The target is a limonene-1,2-epoxide hydrolase domain-containing protein from Pseudomonadota. Its site is mostly helical, mixing nonpolar side chains with charged ones, and the binder is an antibody Fv.

Target sequence: MTRAPFDIIREFLDAWSTGPEPLEKAIRDLFRADTEWINMGLSKTVGPDQALAMGAKFEAAMGYAKITVETLHIAANGNVVLTERMDRLIAADGREIGAFALAGIFELDHDGKLIRWRDYTDPSAVAAIRGH

Starting design: VH: EVQLVQSGAEVKKPGSSVKVSCKASGGSFKYYGYSWVRQAPGQGLEWMGGINLFLDLINYAQKFQGRVTITADESTSTAYMELSSLRSEDTAVYYCARLAELMLSLGIWGQGTLVTVSS VL: NFMLTQPHSVSESPGKTVTISCTRSSGSILSNLVYWYQQRPGSAPTTVIYRFTYRPSGVPDRFSGSIDSSSNSASLTISGLKTEDEADYYCQSLQQKTMRRVFGGGTKLTVL

Co-folded model of the target and the binder:
């Protein structure tokens, strides 16, 4: 029985707050070899290896130890899941380095795997965090 | 399953150089970081440096700056560490290790390469 | 730069608890991420704690990591000691921006 797209994406987003190893596993479980993850106007990756390497690059640039994901709204229309989130970058000492308000669109295939993930955020918020 | 297979043991004279190879099985070689760590007999672990092709990053420990060169060949999925101006104190087992992706720990280790420096 | 100092050796009986300290000589212990590795004789190290306190999957929950900012140290605690825990243990710092690493001197754990 294939789980509902809403539940697949909610559980995936929850994994981001649990730590690096659970997140790595969640990405490998959801992504196909050809999954496109697009941060609109900022970056694009194809497949889980690129996504994980880009995640490591972003972490090194920002200096965070974990990300917390707060899902504000989530809705599904068939195999498309729409989200509004607040993502927070947390330093090793627990200090919040920065926060992003995002809208994200997840397109799943019939097996519950990710075809495409597009995130939309304010580019100036990203630039402000990098500048610090 | 990913494995790191290193080149065989070497015996070297003081003043010479050694180049140890580390071949990674599996795909996606360039998206992982690789570190070199040595361990002299009866001694602790010592980080020498690392490389990540995707991040365009190569760094060395200060102690080895100027004597160590770390490279990687994506076409053969092989990382290399070359240590020059060898001394008897460089006698050690040399390990390569692949970084775990988001954990960034040294997660997968090669079998080690014994380098003996003697006159 | 800095050094990470560990006790040279510790010993304790099966079933008991040990704590291995890792003290940073200059700068804050929190400036870098801290990792713990176990190395059994004749084997390559394995990760037992990452980023101060996280356990990789497959590592028993009797292994835990902690931070003491006042002593500028991180610690590895092993409860319910088993004979298979006898090994050398190393802490390591990671500077995220450069990916530079520093190992502690290592601690030999004997389980008697």
């Amino acid at each position: 029985m294939t789980r509902a797209p809403f539940d697949i994406i909610r559980e995936f987003l929850d994994a981001w707050s649990t730590g690096p190893e659970p997140l790595e596993k969640a990405i490998r479980d959801l992504f196909r070899a050809d999954t496109e993850w697009i941060n609109m106007g900022l970056s694009k990756t194809v497949g889980p290896d690129q996504a994980l390497a880009m995640g490591a690059k972003f972490e090194a640039a920002m200096g965070y130890a974990k990300i917390t994901v707060e899902t504000l709204h989530i809705a599904a229309n068939g195999n498309v899941v729409l989200t509004e989130r607040m993502d927070r970058l947390i330093a090793a000492d627990g200090r919040e380095i920065g926060a992003f308000a995002l809208a994200g669109i997840f397109e799943l295939d019939h097996d519950g795997k990710l075809i495409r993930w597009r995130d939309y955020t304010d580019p100036s918020a990203v630039a402000a965090i990098r500048g610090h | 399953e990913v494995q790191l297979v290193q080149s065989g043991a070497e015996v070297k004279k003081p003043g010479s150089s050694v180049k140890v190879s580390c071949k990674a099985s599996g795909g996606s070689f360039k998206y992982y970081g690789y570190s070199w760590v040595r361990q002299a007999p009866g001694q602790g672990l010592e980080w020498m440096g690392g490389i990540n092709l995707f991040l365009d990053l190569i760094n060395y420990a200060q102690k080895f700056q100027g004597r160590v060169t770390i490279t990687a060949d994506e076409s053969t999925s092989t990382a290399y560490m070359e240590l020059s101006s060898l001394r008897s104190e460089d006698t050690a087992v040399y390990y390569c290790a692949r970084l775990a992706e988001l954990m960034l720990s040294l997660g997968i280790w090669g079998q080690g390469t014994l380098v003996t420096v003697s006159s | 730069n800095f050094m990470l100092t560990q006790p040279h050796s510790v010993s304790e009986s099966p079933g008991k608890t040990v704590t291995i300290s890792c003290t940073r000589s200059s700068g804050s212990i929190l400036s870098n991420l801290v990792y713990w590795y176990q190395q059994r004789p004749g084997s390559a190290p394995t990760t037992v704690i990452y980023r101060f306190t996280y356990r990789p999957s497959g590592v028993p929950d009797r292994f835990s990591g902690s931070i003491d900012s006042s002593s500028n140290s991180a610690s590895l605690t092993i409860s319910g000691l088993k004979t298979e825990d006898e090994a050398d243990y190393y802490c390591q710092s990671l500077q995220q921006k450069t990916m530079r690493r520093v190992f502690g001197g290592g601690t030999k754990l004997t389980v008697l």

The site includes target residues 18 to 24, R28, much of 49 to 65, and the loop at A92 and D93. Binder residues are marked VH or VL and numbered sequentially along each chain. All structures and outcomes are computed, and none is confirmed by experiment. Each trial is compared with the reference, the best design so far.

Q: What follows from Q to S at position 96 and K to V at position 97, in VL CDR3?

A: Predicted affinity decreases sharply. VL Q96 rests on target G63 and hydrogen-bonds to the Y64 backbone, while VL K97 only grazes target A60 and A61. Serine may be too short for that bond, but the new pose is uncertain and neither mutation is isolated.

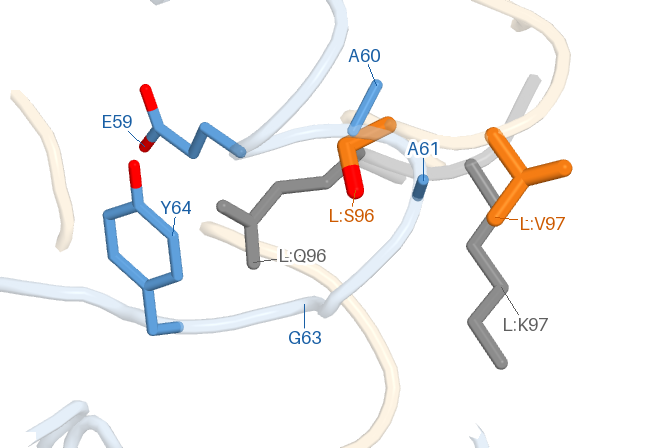
VL Q to S at 96 and K to V at 97 near target A60, G63 and Y64, with old side chains gray, new ones orange and target residues blue. In every panel, a dashed line is a polar contact in that particular model; the text follows the consensus of the predictions, so the two can differ.

Q: How does Y to R fare at both VL position 50, in the framework, and position 54, in CDR2?

A: It comes out far behind in the prediction. The tyrosines cover target G19, P20 and E21, and VL Y50 hydrogen-bonds to the E21 backbone. The arginines cannot be placed reliably, but flat rings plausibly suit this proline surface better than flexible, charged chains.

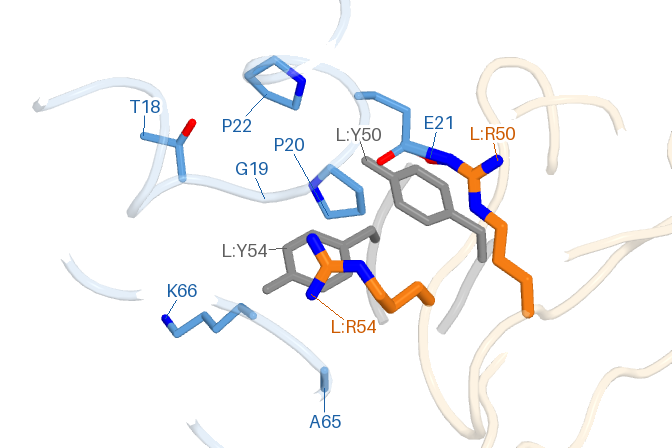
VL Y to R at 50 and 54, beside target G19, P20 and E21.

Q: What about Y to M at VL position 50 alone?

A: The modelled interaction gets much weaker, with no dependable pose. Methionine is hydrophobic but lacks the ring and hydroxyl that tyrosine offers target P20 and E21, suggesting that nonpolar character is not enough.

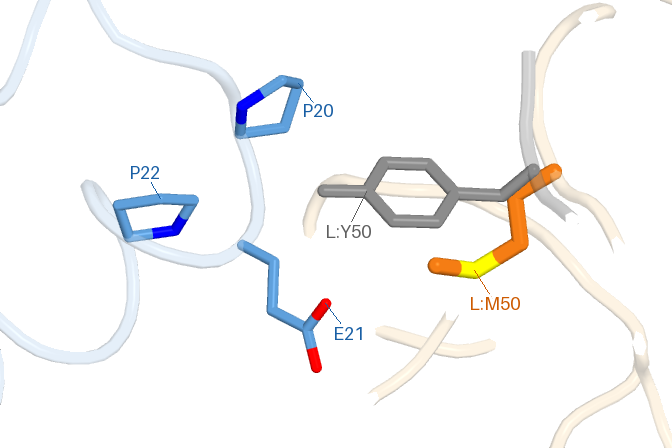
VL Y to M at 50, with target P20, E21 and P22.

Q: What does L to H at position 102, in VH CDR3, do?

A: It is predicted to impair binding severely. VH L102 nestles against target P20, L23 and L52, and its backbone hydrogen-bonds to E24. Polar histidine probably suits this nonpolar patch poorly, though its placement is unresolved.

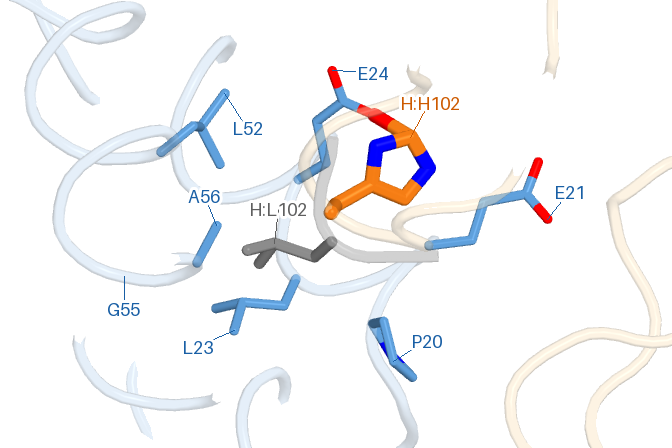
VH L to H at 102, among target P20, L23 and L52.

Q: In VL CDR2, what comes of Y to F at position 54 with S to I at position 57?

A: The pair is computed to be unfavorable. VL Y54 lies on target G19 and P20, and VL S57 hydrogen-bonds to target E21 through both backbone and side chain. Each mutation removes a hydroxyl, and the uncertain pose leaves open which matters.

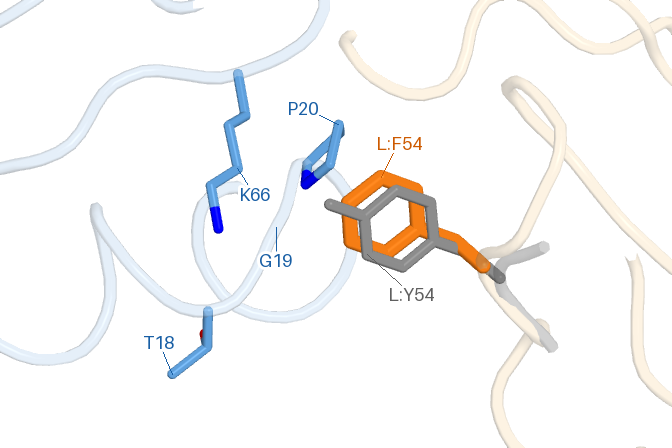
VL Y to F at 54, near target G19 and P20.

Q: How do R to N at position 55 in VL CDR2 and Q to R at VL position 96 fare together?

A: Predicted affinity drops steeply. VL R55 only brushes target E21, whereas VL Q96 engages target G63 and Y64. Losing the glutamine contacts could matter, as could a change in CDR2 shape, but no trustworthy pose distinguishes these.

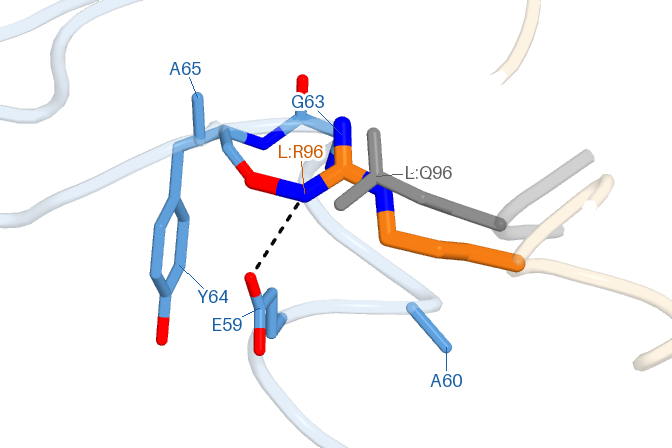
VL Q to R at 96, near target E59, G63 and Y64.

Q: What happens with L to T at VH position 102 and L to I at position 33, in VL CDR1?

A: The variant falls far behind in the prediction. Threonine offers less nonpolar surface to target P20, L23 and L52, and isoleucine alters the branching where VL L33 meets target A65. Either might loosen packing, though the new contacts are unknown.

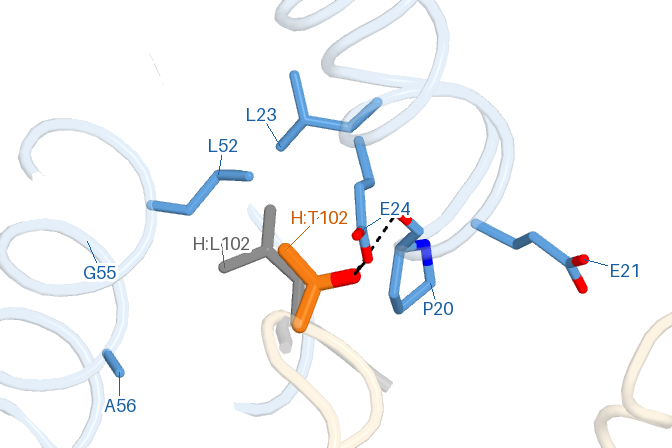
VH L to T at 102, with target P20, L23 and L52.

Q: What about Y to F at position 31, in VH CDR1, with S to D at VL position 57?

A: This is computed to be strongly unfavorable, and the pose is unreliable. VH Y31 lies against target D49, Q50 and A53 and hydrogen-bonds to Q50. Phenylalanine cannot make that bond, and aspartate may repel target E21, the serine's partner.

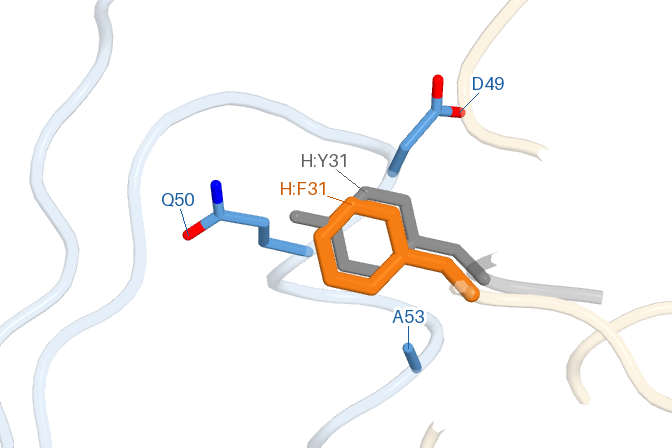
VH Y to F at 31, beside target D49, Q50 and A53.

Q: How does L to W at VH position 102 perform?

A: The modelled interaction weakens greatly, with no well-defined pose. Tryptophan may be too bulky for leucine's place among target P20, L23 and L52. Taken with histidine and threonine, this suggests that shape matters as well as hydrophobicity.

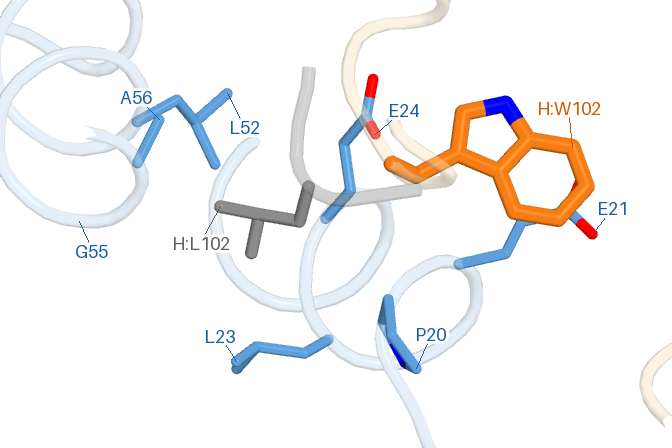
VH L to W at 102, laid onto the reference pose near target P20, L23 and L52.

Q: What follows from F to E at position 54, in VH CDR2, plus L to I at VL position 33?

A: The pair is predicted to impair binding greatly. VH F54 covers target A53 and M54, a nonpolar surface where burying a charge would probably be costly. The variant's pose is unsettled, however, and the isoleucine replacing a contact with target A65 may contribute.

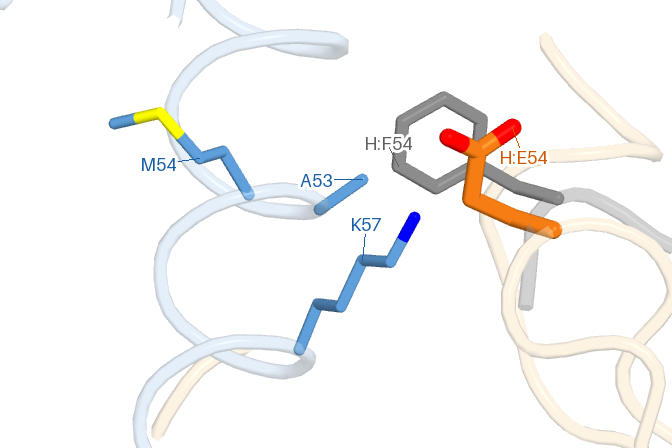
VH F to E at 54, with target A53, M54 and K57.

Q: What is the effect of Y to N at position 32, in VH CDR1, with Q to L at VL position 96?

A: Predicted affinity decreases. VH Y32 hydrogen-bonds to target R28, which the shorter asparagine may not reach, and leucine cannot reproduce glutamine's bond to the target Y64 backbone. The new contacts are uncertain, and the effects cannot be separated.

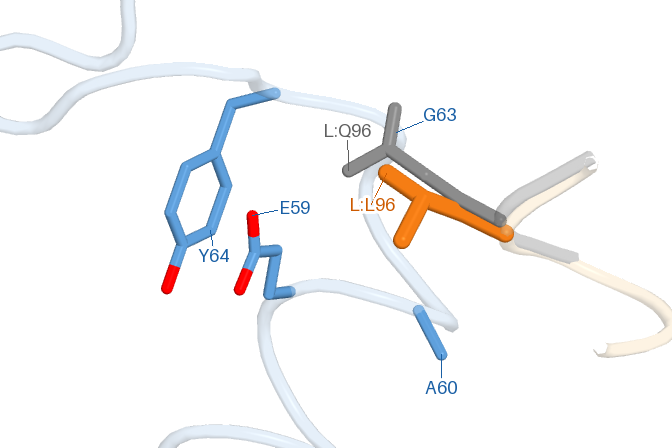
VL Q to L at 96, near target A60, G63 and Y64.

Q: What does P to Y at position 56, in VL CDR2, do?

A: It comes out behind in the prediction, so the starting design remains the reference. VL P56 hardly meets target E21, and tyrosine has no reliable placement, so contacts explain little. Proline may help position its neighbor, VL S57.

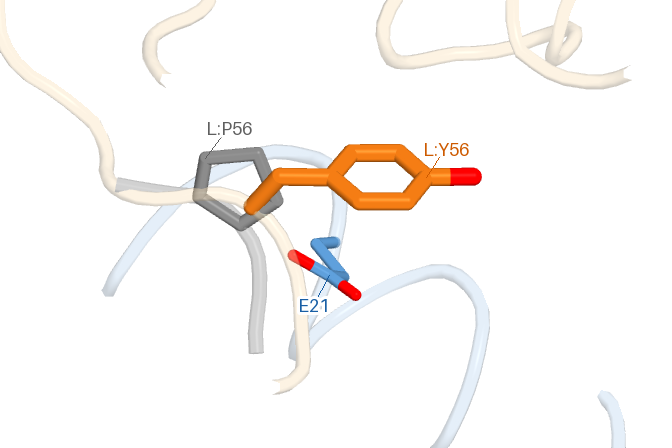
VL P to Y at 56, with target E21.

Q: How does L to F fare at both position 104, in VH CDR3, and VL position 33?

A: The modelled interaction gets stronger, and both mutations enter the reference. VH L104 only skims target E59, whereas F104 settles against target A56. VL F33 keeps the contact with target A65. The larger rings may fill space better, outweighing the loss of the VH L102 backbone bond to target E24, but neither earns the credit alone.

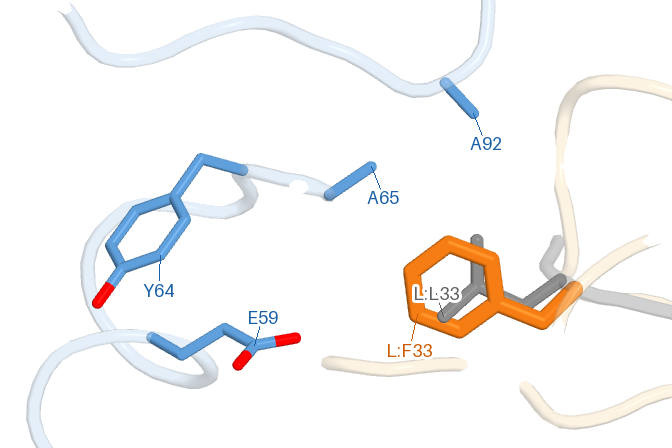
VL L to F at 33, near target Y64, A65 and A92.

Q: What comes of E to L at position 101, in VH CDR3, with Q to L at VL position 96?

A: Predicted affinity increases, and both are carried forward. VH E101 forms a salt bridge with target R28 but sits close to acidic E24 and D49; leucine instead rests on target L52 and A53. VL 96 trades hydrogen bonds to target E59 and the Y64 backbone for packing against E59 and A60. Relief of charge repulsion is a plausible reason. The same VL mutation accompanies a loss earlier, with a different partner and background, so its own effect is unclear.

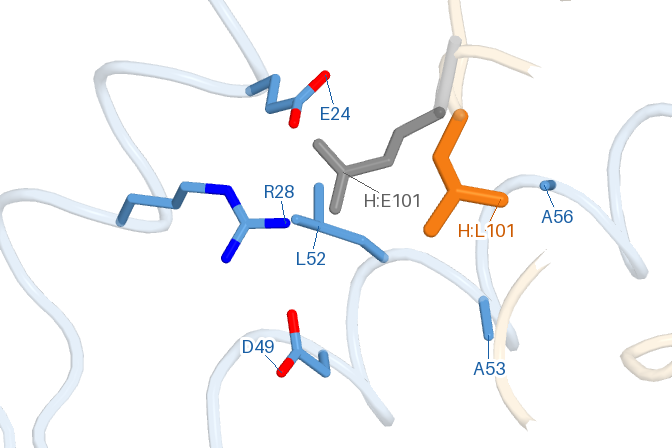
VH E to L at 101, among target E24, R28, D49, L52 and A53.

Q: What happens with Y to W at VL position 50?

A: It is computed to be highly unfavorable. Tryptophan touches target P20 and E21 but loses tyrosine's hydrogen bond to the E21 backbone. Elsewhere, VH M103 shifts from target E21 to P20, while VH Y31 and F104 lose contact with target D49 and E59, respectively. As with arginine and methionine, tyrosine's particular shape and hydroxyl seem hard to replace.

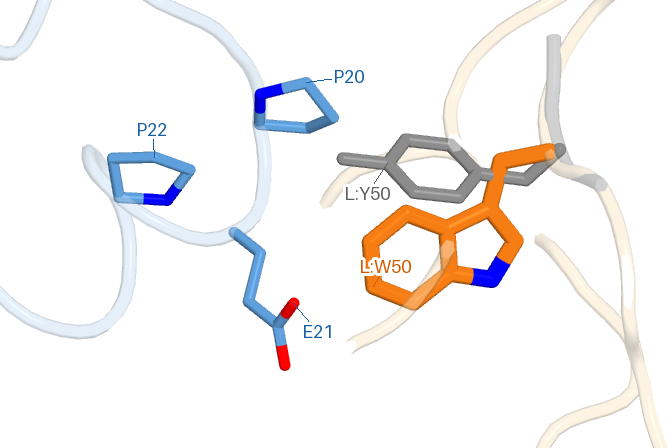
VL Y to W at 50, beside target P20, E21 and P22.

Q: What about N to F at position 52, in VH CDR2?

A: It is predicted to improve binding and joins the reference. Neither residue touches the target consistently, and VH Y31 loses its packing against target D49 and its bond to Q50. The contacts do not explain the gain; an effect on loop shape is one possibility.

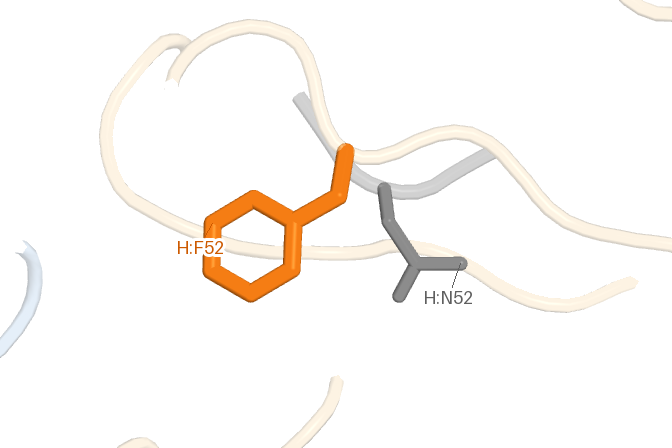
VH N to F at 52, with no target residue close enough to draw.

Q: In VH, what follows from Y to R at position 32 and L to I at position 101?

A: Predicted affinity is essentially unchanged, and the reference stays. VH Y32 hydrogen-bonds to target R28 and D49; arginine makes a salt bridge with D49 but approaches positively charged R28. Isoleucine keeps target L52 and exchanges A53 for E24. These gains and costs may cancel.

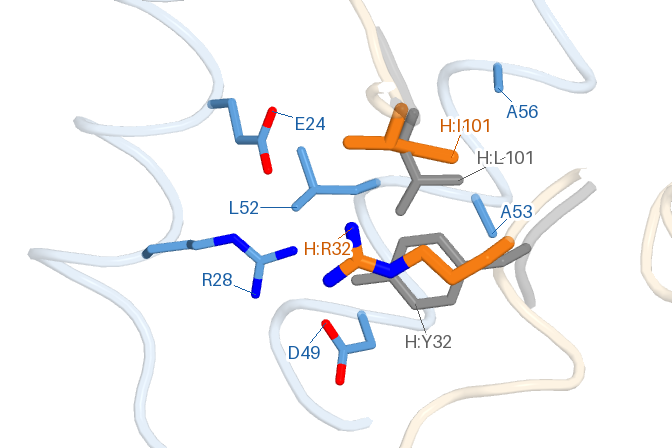
VH Y to R at 32 and L to I at 101, near target E24, R28, D49 and L52.

The best design overall comes out far ahead of the start in the prediction, with a confidently modelled interface. It carries N to F at 52, E to L at 101 and L to F at 104 in VH, and L to F at 33 and Q to L at 96 in VL.

Final design: VH: EVQLVQSGAEVKKPGSSVKVSCKASGGSFKYYGYSWVRQAPGQGLEWMGGIFLFLDLINYAQKFQGRVTITADESTSTAYMELSSLRSEDTAVYYCARLALLMFSLGIWGQGTLVTVSS VL: NFMLTQPHSVSESPGKTVTISCTRSSGSILSNFVYWYQQRPGSAPTTVIYRFTYRPSGVPDRFSGSIDSSSNSASLTISGLKTEDEADYYCQSLQLKTMRRVFGGGTKLTVL

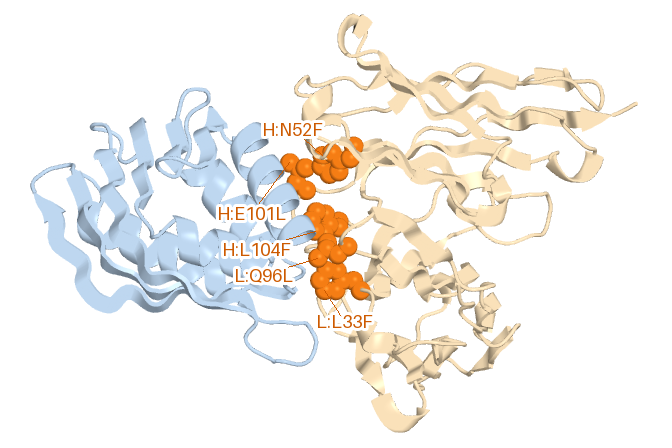
The final complex, with the target pale blue, the binder pale orange and side chains that differ from the start as orange spheres.

Against this target, the predictions favor a nonpolar VH CDR3: leucine at 102 against target P20, L23 and L52, an aliphatic residue at 101, and phenylalanine at 104 over target A56. VH F54, VL F33 and VL L96 extend that packing, though the gains at VH 101 and 104 and VL 33 and 96 are seen only in pairs. VH F52 is favored without steady contact.

The predictions also favor keeping specific polar partners: VL Y50 and S57 for target E21, VH Y32 for target R28 and D49, and presumably the unvaried VL R51 for target E59. They argue against replacing VL Y50 or P56 and against polar or oversized residues at VH 102. More tentatively, they discourage charges on the nonpolar patches and acidic side chains near target E21, E24 and D49.